# Minibinder design against a Paracoccaceae STAS domain-containing protein

The target was a STAS domain-containing protein from Paracoccaceae.

Target sequence: MTVLALPDRIDLVAVSALHAALGPVTEGPTVIDASNVRHLGALGVQLLVSAALSARASGHSLTITPRSAAFDEALDRFGMTLDDLQNTEAA

Starting binder: SSLKDALKAAVKKAEKDLKKDPDVGDDGDEVVKKIKKIIKDTIGDDDDDDDAVVKAQVKINQYLDDGVKNGTIPRKIFLAFLDPFVAVWQLYLN

Predicted complex (target, then binder):
């Protein structure tokens, strides 16, 4: 099981670091700690959906807990649900 | 080149889906035009560098983010780009 802490803002610099840190989603269960997130934008959402798809394709769970209020507010703003970004049932 | 082509295809896919949706109206056309301009301005004709494509996606996503936040871009338009752009990220990250 891997625990990955997200930075407070996901920007261009963070993309490379997240790419490297999200490699383990294909190798075992991953828990993403989003409690420090102060800004989740369209970029961050797309990267998290991409990670969840990779985990599902590999048969592994990806969950996002705990989460900041800013994280949950951003999902509401985009009209998305937490389940859009998670994979809680291994196939 | 393949990442640039994938980004352009993703925009075309979203544009096609938006034209099918009667609830979207002209707002979809304006968003697509802006995104195409960002791509043109950020990725040169002979530039196949994946870093340029990533920069374009970051700028596109900032535009979408600002628009959803200030209410100038309906969520439905944002969501039309979600799956196509995730596919581009899948190609880049794998």
């Amino acid at each position: 099981m891997t625990v990955l802490a997200l930075p407070d803002r996901i920007d261009l610099v963070a993309v490379s670091a997240l790419h490297a840190a999200l490699g383990p989603v294909t190798e075992g269960p991953t828990v993403i700690d989003a409690s420090n997130v102060r800004h989740l934008g369209a970029l961050g959402v797309q990267l998290l959906v991409s990670a969840a798809l990779s985990a599902r394709a590999s048969g592994h769970s990806l969950t996002i807990t705990p989460r900041s209020a800013a994280f949950d507010e951003a999902l509401d703003r985009f009209g998305m649900t937490l389940d859009d970004l998670q994979n809680t049932e291994a196939a | 080149s393949s990442l640039k082509d994938a980004l352009k295809a993703a925009v075309k896919k979203a544009e096609k889906d938006l034209k099918k949706d009667p609830d979207v109206g002209d707002d979809g056309d304006e968003v697509v035009k802006k995104i195409k301009k960002i791509i043109k301005d950020t990725i040169g004709d002979d530039d196949d560098d994946d870093d340029a494509v990533v920069k374009a996606q970051v700028k596109i996503n900032q535009y979408l983010d600002d628009g959803v936040k200030n209410g100038t871009i309906p969520r439905k338009i944002f969501l039309a780009f979600l799956d196509p752009f995730v596919a581009v990220w899948q190609l880049y990250l794998n």

All structures and binding effects described here came from computation, not measurement.

Trial 1. The edit was V to S at position 86, in binder helix 4, where valine lay against target Q46, V49 and S50. It was predicted to be tolerated, with binding about unchanged, and the starting design remained the incumbent. Serine kept the V49 contact and hydrogen-bonded to the Q46 backbone, perhaps offsetting the lost packing.

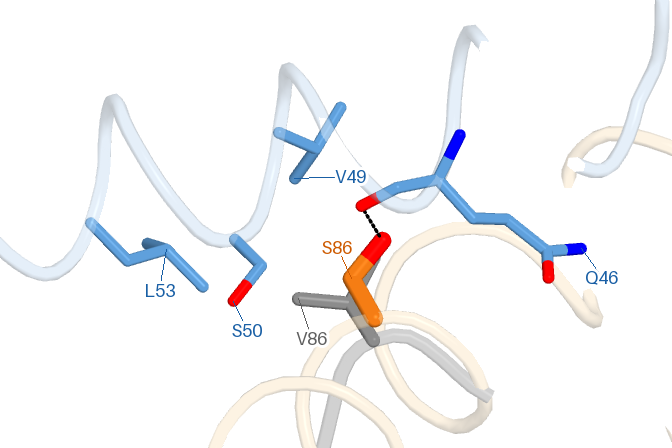
V to S at position 86 near target Q46, V49 and S50, with the old side chain gray, the new one orange and target residues blue. Each close-up shows one of several predicted models, with close polar atoms joined by dashes; the text follows the consensus of the predictions, so the two can differ.

Trial 2. V to A at position 58, in helix 3, accompanied Q to R at position 90, in helix 4. Valine had touched target L12 and L43, while glutamine hydrogen-bonded to target S50 and S54. The variant was predicted to bind more tightly and became the incumbent. Alanine retained only L12, while arginine kept the hydrogen bonds and added packing against target S50 and L53. Its long side chain may explain the gain, though neither edit was tested alone.

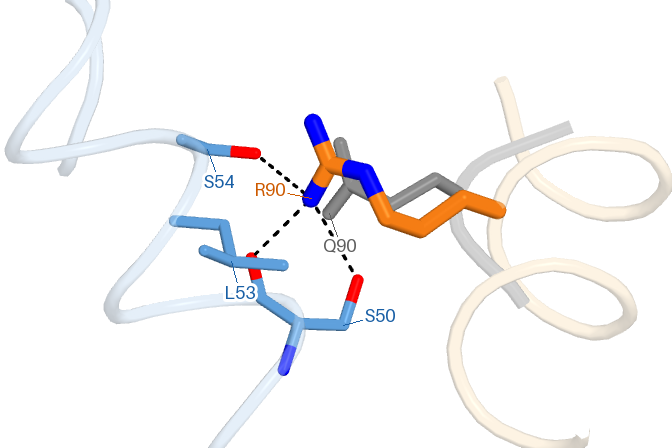
Q to R at position 90, with target S50, L53 and S54.

Trial 3. A to Q at position 58 came with F to Y at position 78, in helix 4. Alanine had contacted target L12, and phenylalanine target A42 and F78. The pair was predicted to be very damaging and was dropped. Both new residues kept those partners, so the contacts did not explain the loss.

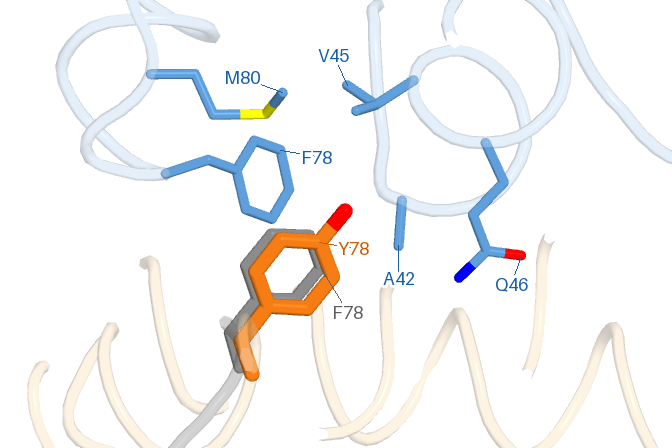
F to Y at binder position 78, with target A42, V45, F78 and M80.

Trial 4. D to V at position 65 replaced a helix 3 aspartate that rested on target G41 and hydrogen-bonded to the backbone of target A42. This design was predicted to bind far more weakly, so aspartate stayed. No reliable bound arrangement emerged. Valine's side chain cannot accept a hydrogen bond, which suggested that a polar anchor had been lost.

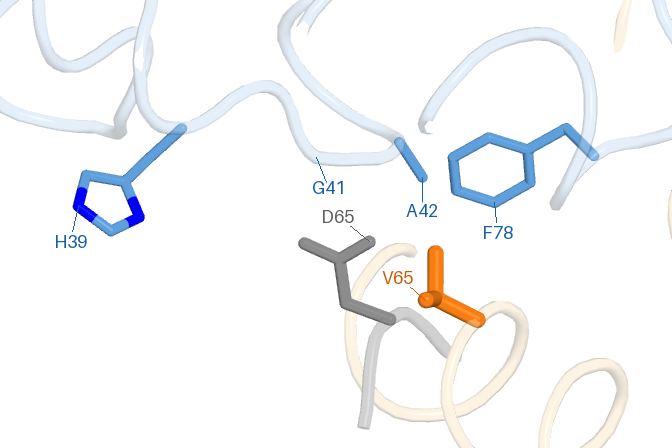
D to V at position 65, with target H39, G41 and A42.

Trial 5. The edits were S to G at position 1, F to W at position 78, L to S at position 79 and R to P at position 90. Binder S1 had no lasting contact, L79 grazed target residues 78 to 80, binder F78 met target A42 and F78, and R90 held target S50, L53 and S54. Predicted to be severely damaging, the set was discarded. Tryptophan reached target V45, F78 and M80, but the other new residues had no stable partners. Proline may also have distorted helix 4.

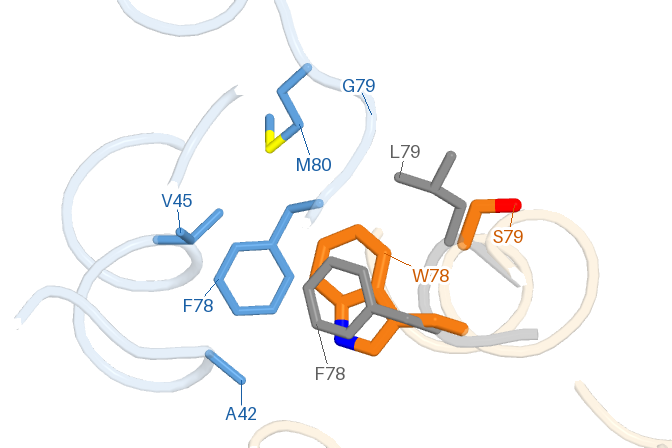
F to W at position 78 and L to S at position 79, with target V45, F78 and M80.

Trial 6. F to S at position 78 and R to M at position 90 replaced the ring against target A42 and F78 and the arginine bonded to target S50 and S54. The variant was predicted to bind much more weakly, and the incumbent stood. Serine made no lasting contact, while methionine touched target S50 and L53 without hydrogen bonds. Either loss could have been responsible.

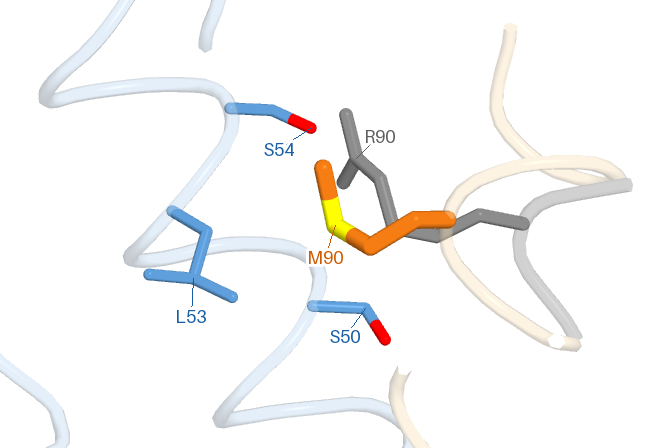
R to M at position 90, with target S50, L53 and S54.

Trial 7. Helix 4 received R to F at position 75, V to F at position 86, W to S at position 89 and R to L at position 90. On the target, the old residues had respectively touched F78 and G79; Q46, V49 and S50; V15, L43, Q46 and L47; and S50, L53 and S54. The combination was predicted to be highly damaging and was rejected. The binder could not be placed with confidence. Losing tryptophan's broad packing and its hydrogen bond to Q46 was one plausible cause among several.

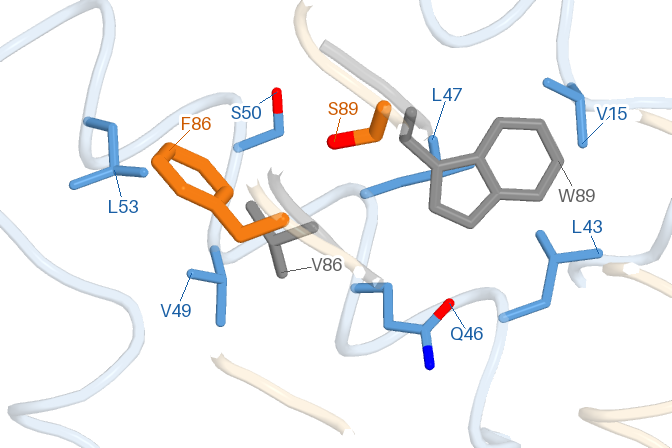
V to F at position 86 and W to S at position 89, overlaid on the incumbent's pose near target V15, L43, Q46 and V49.

Trial 8. N to A at position 61 shortened a helix 3 residue that sat against target A42 and L43 and hydrogen-bonded to target Q46. The edit was predicted to be advantageous and was carried forward. Alanine kept the packing without the hydrogen bond, while binder V54 and L82 gained contacts with target L12 and V49, respectively. A small, helix-favoring side chain probably suited this nonpolar spot better than an amide.

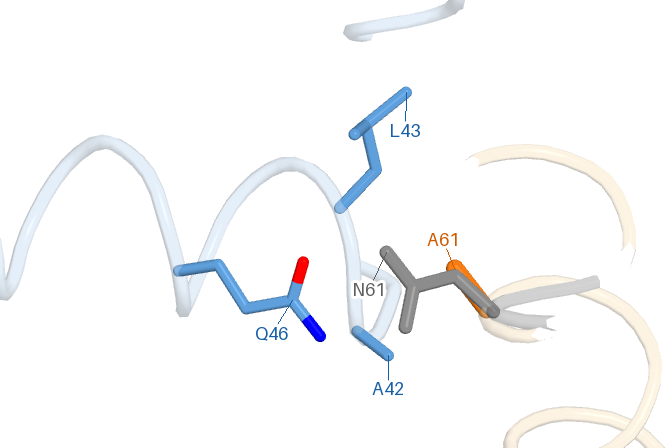
N to A at position 61, with target A42, L43 and Q46.

Trial 9. This trial combined G to K at position 25, D to K at position 26, K to E at position 69 and F to L at position 85. The first two, in helix 2, had no stable target partners. Binder K69, in helix 3, lay against target R77, and F85, in helix 4, brushed target Q46. The result was predicted to bind more tightly and became the incumbent. Glutamate formed a salt bridge with R77, while contacts at the other edited positions were unchanged. Replacing a like charge with an opposite one was the likeliest reason, although no variant isolated it.

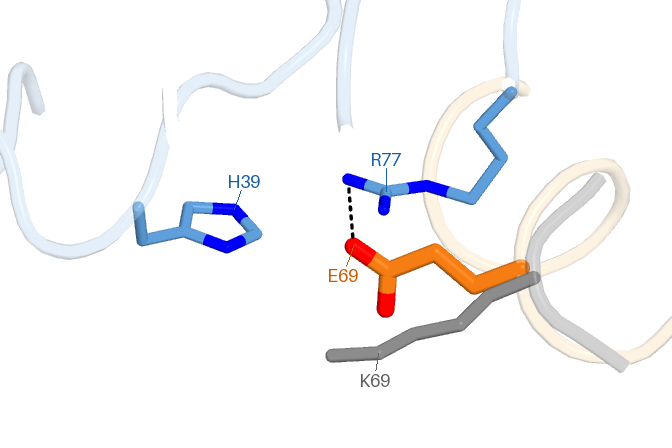
K to E at position 69, with target H39 and R77.

Trial 10. A to P at position 87 was paired with R to Q at position 90. Alanine had no persistent contact, whereas arginine engaged target S50, L53 and S54. The design was predicted to bind far more weakly and was set aside. Glutamine held only S50. Since it had also reached S54 in the starting design, a proline disturbing helix 4 may have contributed.

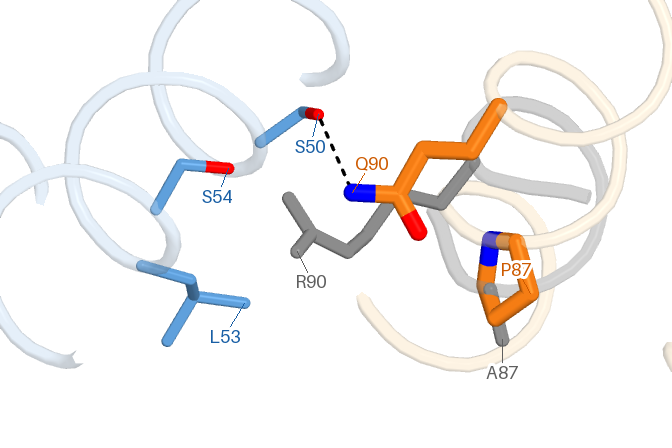
R to Q at position 90 and A to P at position 87, with target S50, L53 and S54.

Trial 11. R to Y at position 75 joined F to L at position 78. Arginine had rested on target F78 and G79, and phenylalanine on target A42 and F78. Together the edits were predicted to be very damaging, and neither was kept. Tyrosine met target R77 and F78 and leucine kept the ring's partners, but the binder shifted, losing contacts from its A58 and V68. The new shapes may have seated helix 3 less well.

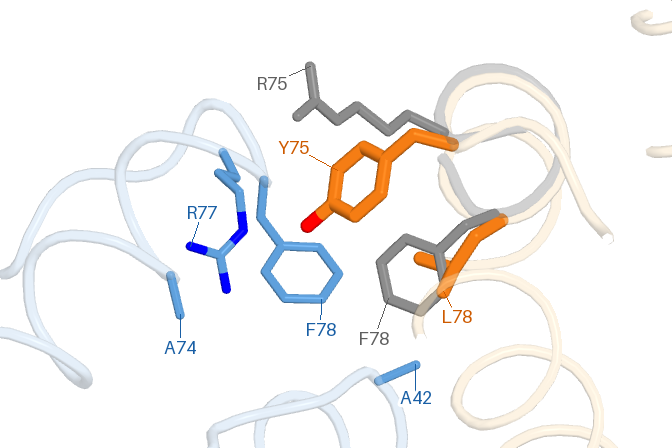
R to Y at position 75 and F to L at position 78 near target A42, R77 and F78, with the old binder overlaid on the new pose.

Trial 12. A to L at position 61 came with F to W at position 78, L to S at position 79 and R to P at position 90. Alanine had touched target A42 and L43, and the others had their original partners from trial 5. The variant was predicted to bind much more weakly and was dropped. Its placement was uncertain. Leucine may have crowded the interface, but the other edits had already appeared in an unfavorable set.

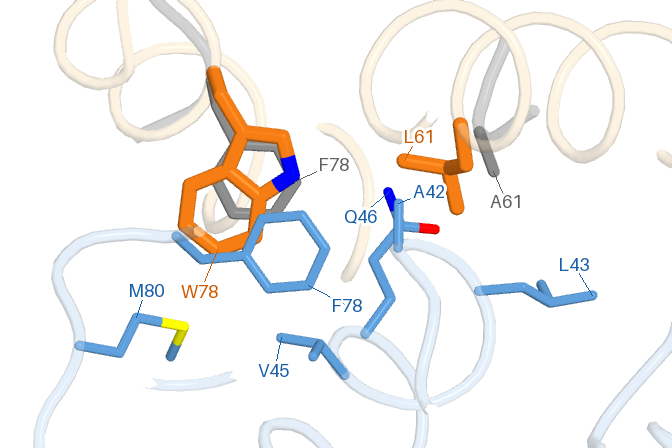
F to W at position 78 and A to L at position 61, overlaid on the incumbent's pose near target A42, L43 and F78.

Trial 13. L to A at position 93 trimmed a residue at the end of helix 4 that contacted target V15 and H19 and hydrogen-bonded to H19 through its backbone. This edit alone was predicted to be severely damaging, so leucine stayed. Alanine made no lasting contact, suggesting that leucine's nonpolar bulk held the helix end against the target.

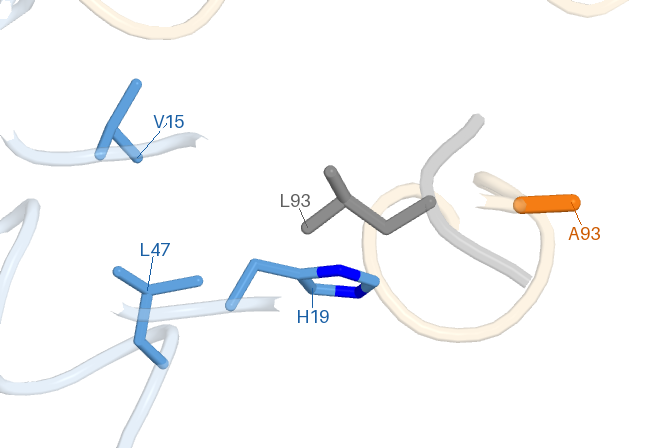
L to A at position 93, with target V15, H19 and L47.

Trial 14. The edits were V to W at position 68, in helix 3, and R to S at position 90. Valine had touched target R77 and F78, and arginine target S50, L53 and S54. The incumbent remained, as the variant was predicted to bind far more weakly. No dependable complex was obtained. Tryptophan may have been too bulky, or serine too short.

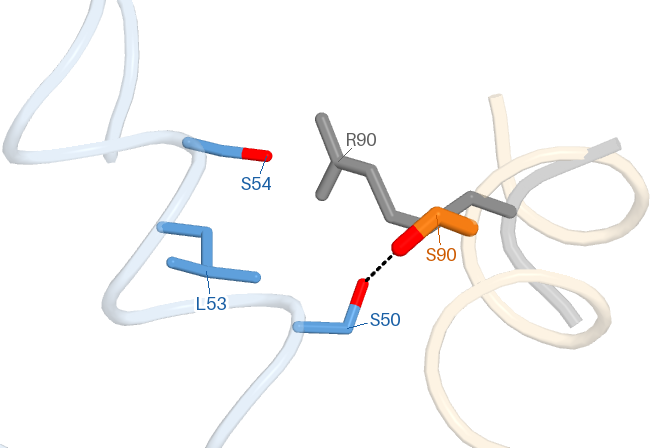
R to S at position 90, with target S50, L53 and S54.

Trial 15. L to F at position 82, in helix 4, accompanied R to E at position 90. Leucine had nestled against target V49 and M80, and arginine against target S50, L53 and S54. The pair was predicted to be highly damaging and was discarded. With the binder's position unresolved, crowding by the ring and loss of arginine's hydrogen-bond donors were only possible explanations.

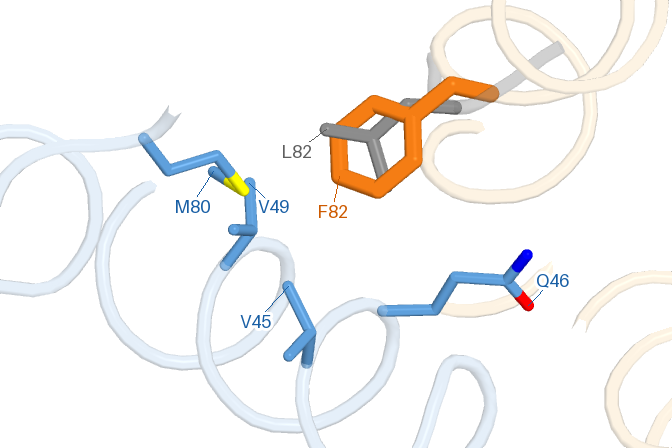
L to F at position 82, with target V45, Q46, V49 and M80.

Trial 16. D to L at position 21, in a loop, and D to E at position 27, in helix 2, changed residues without stable target contacts. The variant was predicted to bind more tightly and became the incumbent. Neither new residue engaged the target, so the contacts offered no explanation.

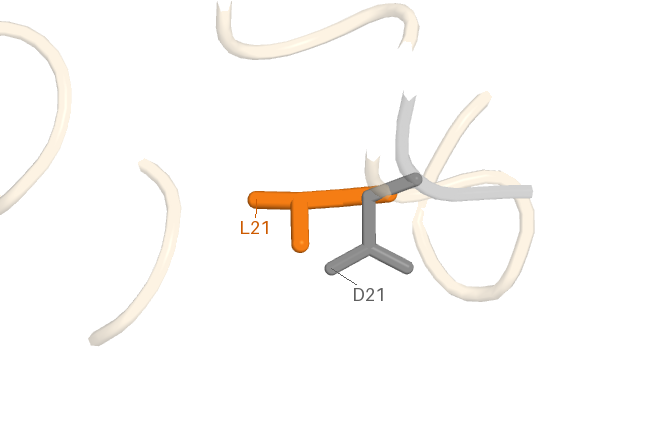
D to L at position 21, with no target residue close enough to draw.

The best design was that of trial 16, which also carried the edits of trials 2, 8 and 9. It was predicted to bind far more tightly than the start, with a confidently modelled interface.

Final binder: SSLKDALKAAVKKAEKDLKKLPDVKKEGDEVVKKIKKIIKDTIGDDDDDDDAVVKAQAKIAQYLDDGVENGTIPRKIFLAFLDPLVAVWRLYLN

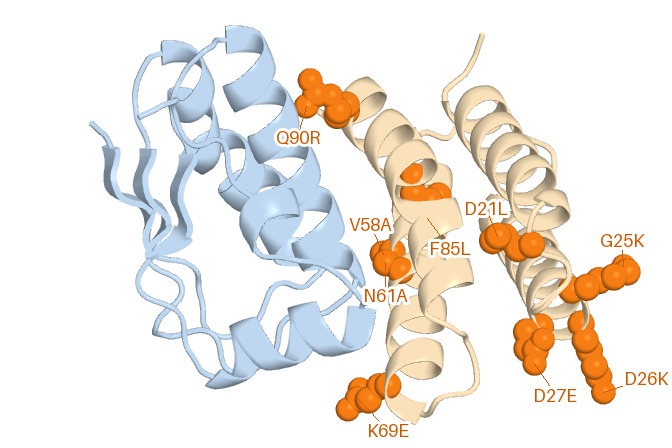
The final complex, with the target pale blue, the binder pale orange and side chains that differ from the start as orange spheres.

The predictions favored an interface carried by binder helices 3 and 4. In helix 3, they favored alanine at position 61 against target A42 and L43, and a hydrogen-bonding aspartate at 65 near target H39 and G41. Small nonpolar residues at 58 and 68 and glutamate at 69 were supported only by combined edits, and the salt bridge to target R77 was not evident in the final model.

In helix 4, they favored a bulky nonpolar residue at 93 against target V15 and H19. Combined edits also pointed to keeping arginine at 75, phenylalanine at 78 and leucine at 82 around target residues 78 to 80, tryptophan at 89 across target V15, L43 and Q46, and arginine at 90 beside target S50, L53 and S54. Position 86 tolerated serine. The predictions argued against valine at 65 and alanine at 93 and, less directly, against replacing binder F78 or R90 or adding prolines to helix 4.